# Reading a nanobody interface on a Vibrio integrase

The starting design was a 122-residue nanobody, set against an integrase from Vibrio, possibly just one domain of it.

Target sequence: MSERRFTRRERPFAAMHRERWQSLLRDPSKHVYLLSDSGKSTQRQFLRDIALVMDYLVSELEFRTRKVGVATRRGFLLRTWANVAEGTGLPVWRVKQCVSFAKQRGWLTSTQPRHNENGQWYGLASIKRISERYFTDLGLQGAFHKAKTAASETIKQMAIRTGVHVRYLLTPITLLRKFARRHDQSPLKR

Starting nanobody: QVQLQESGGGLVQAGGSLRLSCAASGNISGIYFVGWYRQAPGKEREFVAGINVFRRANYADSVKGRFTISRDNAKNTVYLQMNSLKPEDTAVYYCAVGRGPGPRTVGGMAYWGQGTQVTVSS

Predicted complex (target, then binder):
């Protein structure tokens, strides 16, 4: 299935978050959450790669729900780890190392919904969510709260423009497809 | 709008070196990624090298070890040092920018320069 990237203007919070990482990388030893479990410095190249991954995830973040992905008229388009690898220029195995670091700090959760079709199980794109703790650790909690408020208005405007209910715009496409298969009982609209 | 000005192309003998420059101007805030792409006659435009806001460089396999990309943030300029040039490197070289994370493919770039010719004679 081909995924299409919707080009949008970079949101001010995403730029602010990037600048925060650039600042953190100048002296990582000042920030406890960047240290290893033993309290030693984390390798600089690894920290750069973590910054790339987190920058990608926040740049692709739906701020109201903190889910990584893009609201479209067809539903919420989730990002895969392969998408993250392509967008950061890192191999998938390195992306997964960075994700493990983030999960250990409570910054990120991911769950992979499963789908059964014709007796075979399929893994669907995982739902990735960035926690409030991440923004608190980075000192961005206030700025993020303002960004959530602005994002709520932006989603309302998108719903008006497309004629699609907000809930539909924020529901993963794979879940909408399951619901449409039971269409005689569905309240959802296209 | 971003304007991109390439320079440094030309004719060089095989085994020689060239240094390309890409200077960015206009609304340059938030430039995330600068990449070099090339297109030989009759071929599709392909990725060569790129560098992002965290100074992470990426290279196509065909140029690894021969080409080096670097960034001068004060001048808003990206350089491509091309060493050990081969006739197969002959192409028009384009600078392109991306404003956020995303695919490094031709379709993922937001703005393009006009291109500079590099010709490597045998």
């Amino acid at each position: 299935m081909s995924e299409r990237r919707f080009t949008r203007r970079e949101r001010p919070f995403a730029a602010m978050h990037r600048e925060r990482w650039q600042s953190l990388l100048r002296d990582p030893s000042k920030h406890v959450y960047l240290l290893s479990d033993s309290g030693k410095s984390t390798q600089r190249q690894f920290l750069r790669d973590i910054a790339l991954v987190m920058d990608y995830l926040v740049s692709e973040l739906e701020f109201r729900t903190r889910k990584v992905g893009v609201a479209t008229r067809r539903g919420f388009l989730l990002r895969t780890w392969a998408n993250v690898a392509e967008g950061t220029g890192l191999p998938v195995w390195r992306v997964k190392q960075c994700v493990s670091f983030a999960k250990q700090r409570g910054w990120l959760t991911s769950t992979q919904p499963r789908h059964n079709e014709n007796g075979q199980w399929y893994g669907l794109a995982s739902i990735k969510r960035i926690s409030e703790r991440y923004f608190t650790d980075l000192g961005l909690q206030g700025a993020f709260h303002k960004a959530k408020t602005a994002a709520s208005e932006t989603i309302k405007q998108m719903a008006i423009r497309t004629g699609v209910h907000v809930r539909y715009l924020l529901t993963p496409i794979t879940l909408l497809r399951k619901f449409a298969r039971r269409h005689d009982q569905s309240p959802l609209k296209r | 709008q971003v304007q991109l000005q390439e320079s440094g192309g030309g004719l060089v003998q095989a085994g020689g070196s060239l240094r390309l420059s890409c200077a960015a101007s206009g609304n340059i805030s938030g430039i995330y990624f600068v990449g070099w792409y090339r297109q030989a006659p009759g071929k599709e435009r392909e990725f060569v090298a790129g560098i992002n806001v965290f100074r992470r460089a990426n290279y196509a396999d065909s140029v690894k070890g021969r080409f080096t990309i670097s960034r001068d943030n004060a001048k808003n300029t990206v350089y491509l040092q091309m060493n050990s040039l081969k006739p197969e490197d002959t192409a028009v070289y384009y600078c392109a920018v991306g404003r956020g994370p995303g695919p490094r493919t031709v379709g993922g770039m937001a703005y393009w320069g006009q291109g500079t010719q590099v010709t490597v004679s045998s």

All structures and effects on binding here came from a prediction model, and none was measured. Numbering runs sequentially along each chain, without an antibody scheme.

The nanobody sat on a largely helical surface. In CDR1, Y32 lay against the target's R18 and hydrogen-bonded to its D55. In CDR2, V53 also met R18, F54 nestled among the target's W21, Q22, L25, A51, L52 and D55, and R56 formed a salt bridge with its D49. In CDR3, P101 rested on the target's Y56 and S59, and P103 on its E86. The binder's N58 and R104 hydrogen-bonded to the target backbone at G89 and T88, respectively.

Each round mutated the best design so far, called the parent sequence.

## CDR1 and CDR2 near the target's R18

In round 1, the Y32D variant was predicted to associate less readily than the parent sequence. It had no reliable pose. Aspartate removed the ring that lay on the target's R18 and probably brought negative charge near its D55.

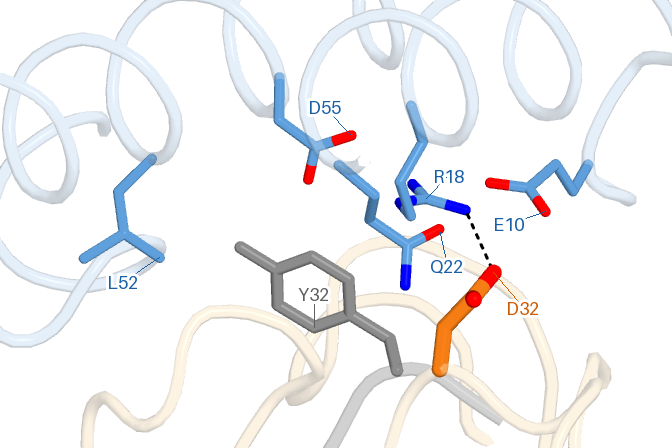
Y32D near the target's R18 and D55, with the old side chain gray, the new one orange and target residues blue. Dashes in these pictures mark polar contacts in a single prediction; only those that persist from model to model count as bonds in the text.

Round 2 assessed Y32W, F54I, P101S and G102D together, and predicted binding was far weaker. The model could not place the variant with confidence. Losing F54's broad aromatic contact was a plausible cause, though all three loops had changed.

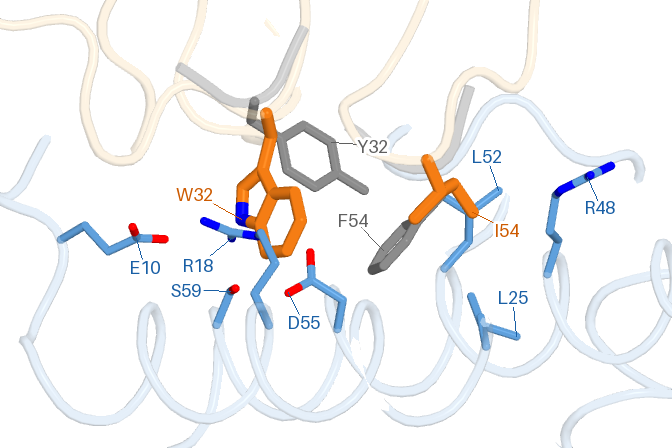
F54I and Y32W laid onto the parent pose, near the target's R18, L25, L52 and D55.

Round 3's mutation, V53D, greatly destabilized the modelled complex. No dependable pose remained. Although the target's R18 could in principle pair with aspartate, the site seemed to prefer valine's nonpolar contact.

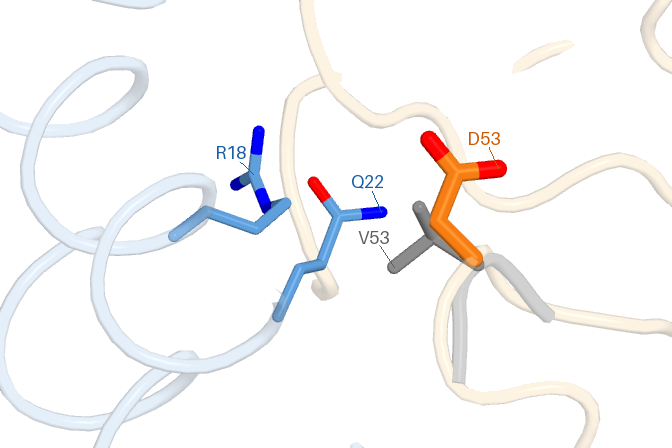
V53D beside the target's R18 and Q22.

## Along CDR3

In round 4, there was reason to expect that R104N made binding neither stronger nor weaker, and the parent sequence stayed. Asparagine lost the hydrogen bond to the target's T88 backbone and only grazed its E86. As the pose shifted, the target's L52 exchanged contact with the binder's R56 for contact with Y32. That hydrogen bond appeared dispensable here.

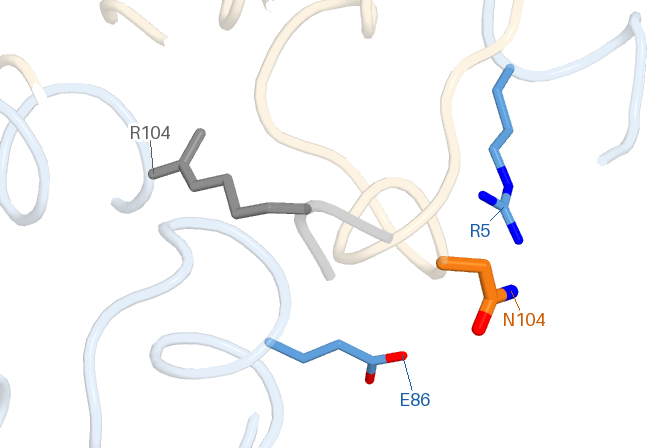
R104N near the target's R5 and E86, with the old binder laid onto the new pose.

With P101L, G102A, P103L and T105P in round 5, predicted affinity fell sharply. No pose was convincing. Proline restricts the backbone and glycine permits unusual turns, so these mutations may have reshaped the stretch facing the target's Y56, S59 and E86.

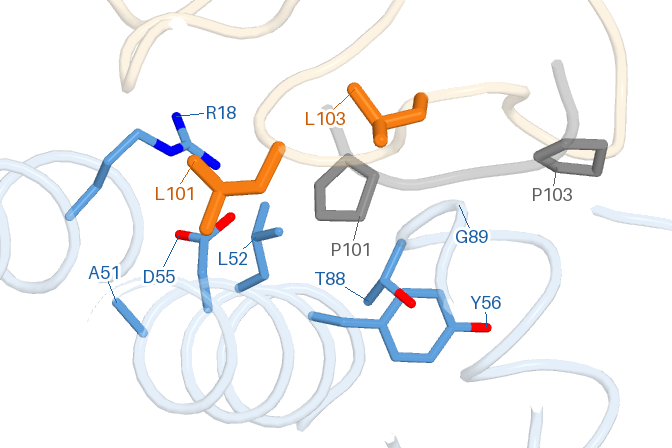
P101L and P103L laid onto the parent pose, near the target's D55, Y56 and T88.

In round 6, the G98L variant was predicted to associate far more readily, and it became the parent sequence. Neither residue made steady contact with the target, yet the pose shifted. The binder's Y32 left the target's R18 for L52 and a hydrogen bond to the G87 backbone, while the binder's R56 moved from L52 to R48. Leucine may have steadied CDR3, but no direct contact explained the gain.

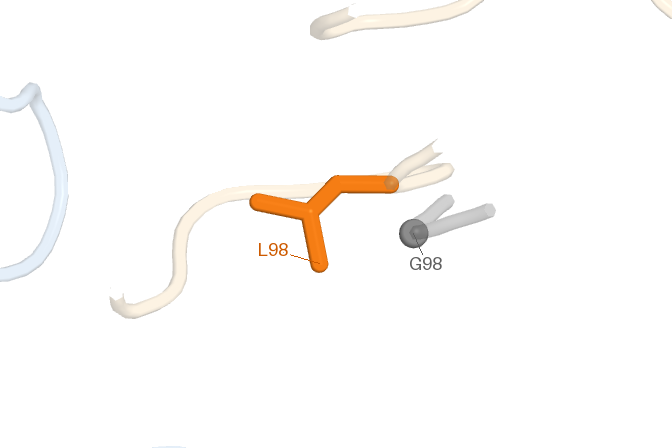
G98L, with no target residue close enough to be drawn.

## CDR2 and CDR3 across the central helices

Round 7 assessed F54S, R55Q, P103K and R104L, and computed binding was far weaker. The variant found no trustworthy pose. Serine could hardly fill F54's pocket, and leucine could not reproduce arginine's hydrogen bonding to the target's G87 and T88. Neither loss was tested alone in this round.

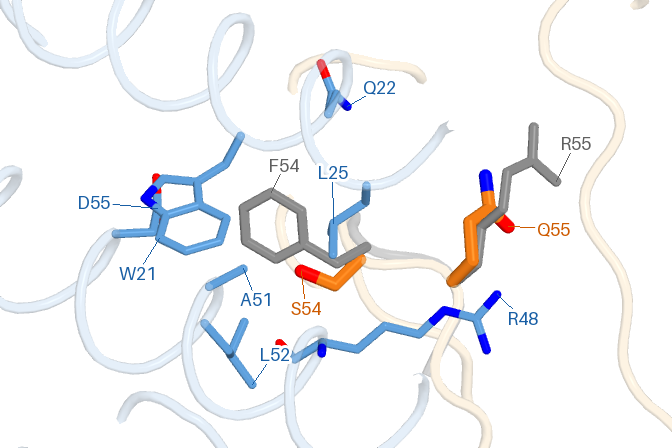
F54S and R55Q laid onto the parent pose, near the target's W21, L25, R48 and L52.

Round 8's N52S, V53I, P103V and R104V strongly destabilized the predicted complex. I53 and V103 kept their contacts with the target's R18 and E86, respectively, but S52 only brushed its L52. V104 lost the hydrogen bonds to the target backbone, as did Y32. Since R104N had been tolerated earlier, position 104 could not simply be blamed.

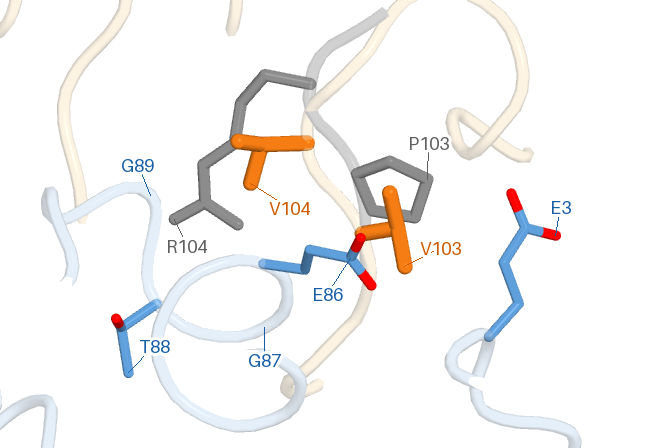
R104V and P103V near the target's E86, G87, T88 and G89.

In round 9, G100R was expected to make binding much weaker. Glycine had made no steady contact. In a shifted pose, arginine lay on the target's Y56 and formed a salt bridge with its D55, but also approached its positive R18. Repulsion or the shift itself may have outweighed the new pairing.

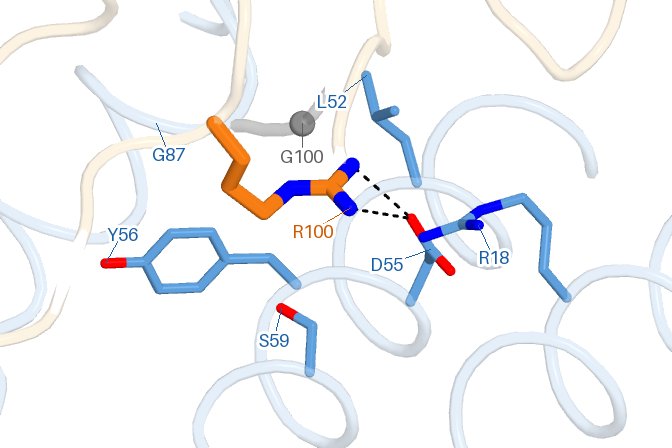
G100R among the target's R18, D55 and Y56.

## Position 56 and the accompanying loops

With R56Y in round 10, predicted affinity dropped steeply. Arginine had touched the target's Q45, R48 and D49, with a hydrogen bond to Q45 and a salt bridge to D49. Tyrosine kept only contact with Q45, and the binder's Y32 lost its bond to the target's G87. In this pose, the ring apparently gained little in exchange.

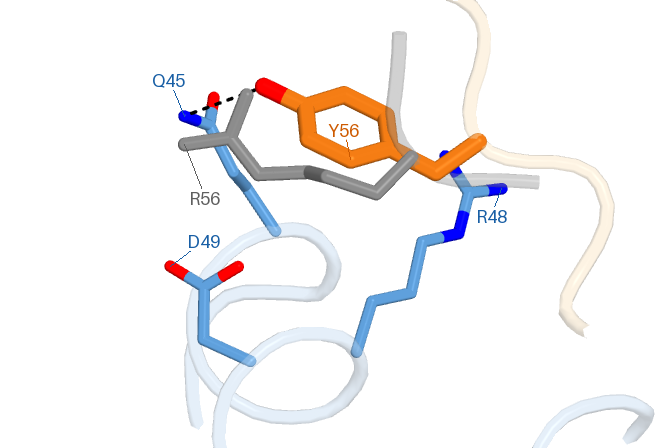
R56Y beside the target's Q45, R48 and D49.

In round 11, the variant carrying Y32F, R56K, G102A and G107A was predicted to associate far less readily. K56 kept the salt bridge to the target's D49 but none of arginine's packing. F32, lacking a hydroxyl, lost the bond to the target's G87, although A102 kept its backbone bond there. Conservative mutations had thus removed several contacts, with no single culprit established.

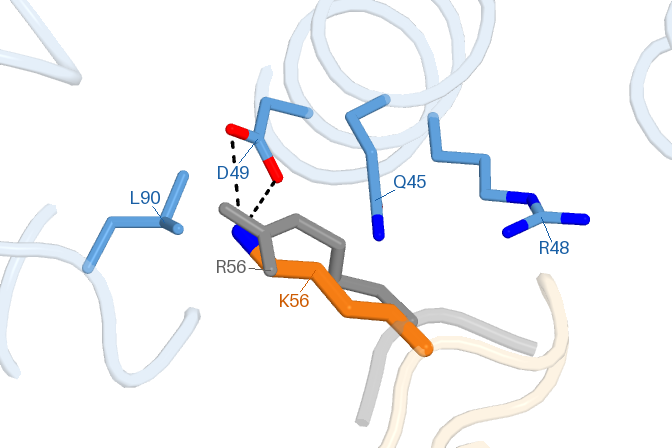
R56K near the target's Q45, R48, D49 and L90.

Round 12 assessed R56Y, R99L, G100R and G108S, and predicted binding was stronger, making this the parent sequence. The pose shifted. Y56 gave up arginine's salt bridge but lay against the target's R48, L52, G89 and L90, hydrogen-bonding to the G89 backbone.

The three CDR3 positions had previously lacked steady contacts. Now L99 met the target's R9, and S108 lightly touched its N-terminal helix. R100 rested on the target's F6, bonded to its S59 backbone and formed salt bridges with E10 and E60, despite the nearby R5 and R11. Two mutations that had each scored poorly alone thus belonged to an improved combination, perhaps because the new pose offered them different partners.

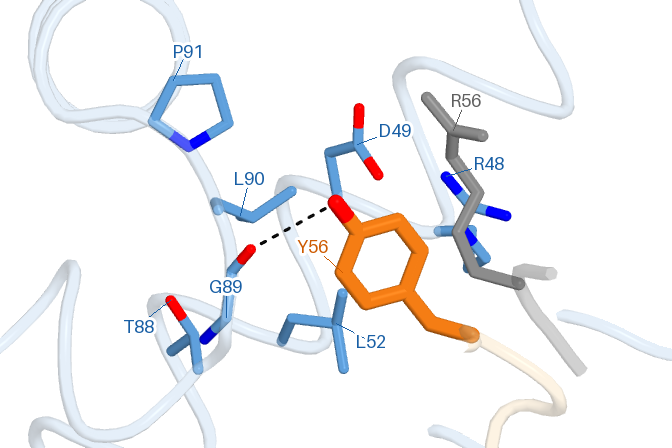
R56Y among the target's R48, L52, G89 and L90.

Round 13's Y56R, L99S, R100G and S108G destabilized the modelled complex. The pose shifted, and R56 regained the target's D49, though near its positive R94. Positions 99, 100 and 108 lost their contacts. This near reversal supported the previous combination without singling out any member.

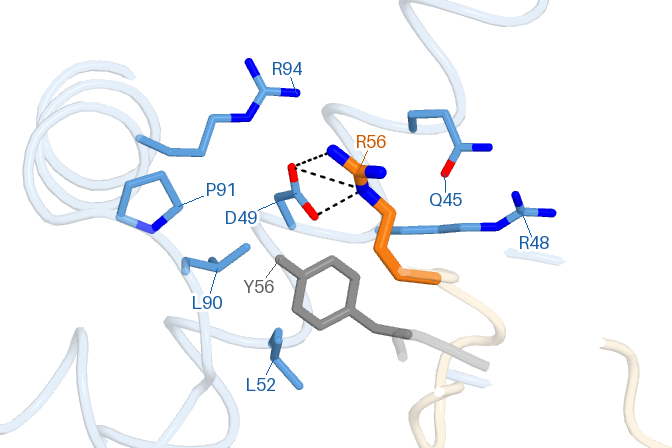
Y56R near the target's Q45, D49 and R94.

## Around positions 32, 100 and 101

In round 14, Y32L, N58L, P101S and G107S were expected to make binding far weaker. The model settled on no confident placement. Leucine could not supply N58's side-chain hydrogen bonding near the target's G89, and serine lacked the proline ring that had rested on its D55, Y56 and S59. Either might have contributed.

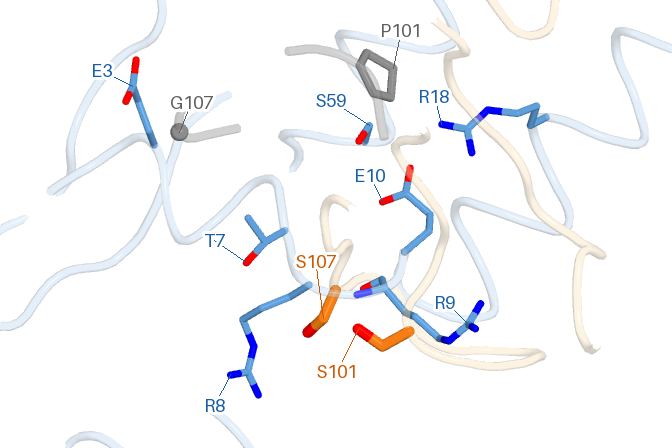
P101S and G107S laid onto the parent pose, near the target's E3, T7, R8 and S59.

With Y32R, V53A, Y56L and P101S in round 15, predicted affinity fell a long way. The binder adopted a different pose, with R32 pairing with the target's E60 and S101 meeting its R8. A53 scarcely reached the target's R18, and L56 retained only R48. The new polar contacts apparently did not repay the lost packing.

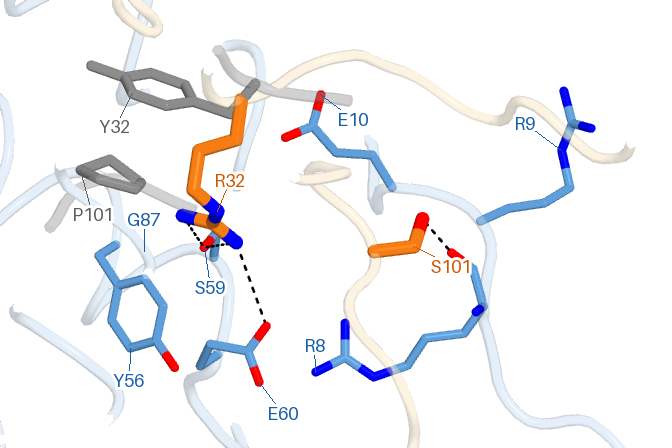
P101S and Y32R near the target's R8, S59 and E60, with the old binder laid onto the new pose.

In round 16, the R100W variant was predicted to associate far less readily. Tryptophan lay against the target's E10 and R18 in a different pose, without arginine's salt bridges to E10 and E60. That acidic pair seemed to need positive charge more than bulk.

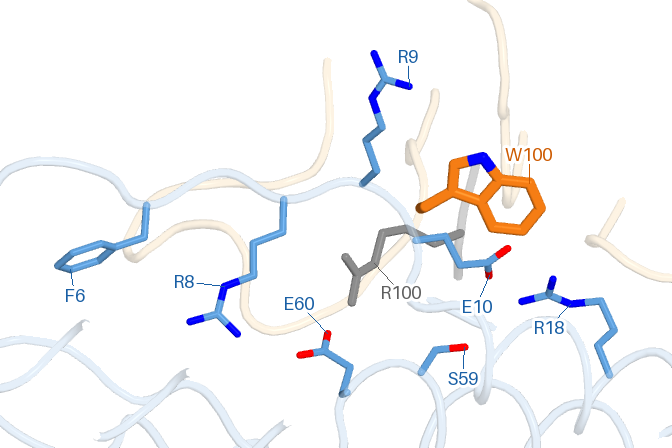
R100W near the target's F6, E10, R18 and E60.

## What this target wants

The best design came from round 12 and carried R56Y, G98L, R99L, G100R and G108S. It had a confidently modelled interface and was predicted to bind far better than the start.

Final nanobody: QVQLQESGGGLVQAGGSLRLSCAASGNISGIYFVGWYRQAPGKEREFVAGINVFRYANYADSVKGRFTISRDNAKNTVYLQMNSLKPEDTAVYYCAVLLRPGPRTVGSMAYWGQGTQVTVSS

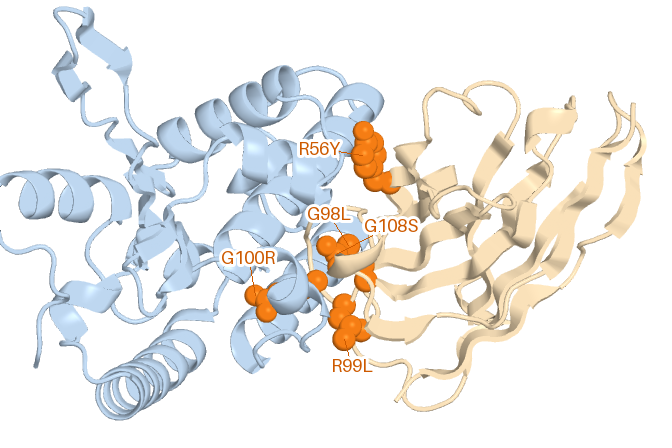
The final complex, with the target pale blue, the binder pale orange and side chains that differ from the start as orange spheres.

The predictions favored an aromatic F54 in the pocket lined by the target's W21, L25, A51 and L52, with Y32 and a nonpolar V53 against its R18. In CDR3, they favored leucine at 98 and retention of P101, G102 and P103. Evidence for F54 and that proline-rich stretch came only from contacts and grouped mutations.

They also favored tyrosine at 56 against the target's L52, G89 and L90, and arginine at 100 between its E10 and E60, but only as a set with L99 and S108. The binder's N58 and R104 supplied hydrogen bonds to the target backbone, although position 104 tolerated asparagine in the starting design.

The predictions argued against aspartate at 32 or 53, tryptophan at 100, wholesale changes to the proline-rich stretch, and introducing Y56 or R100 alone.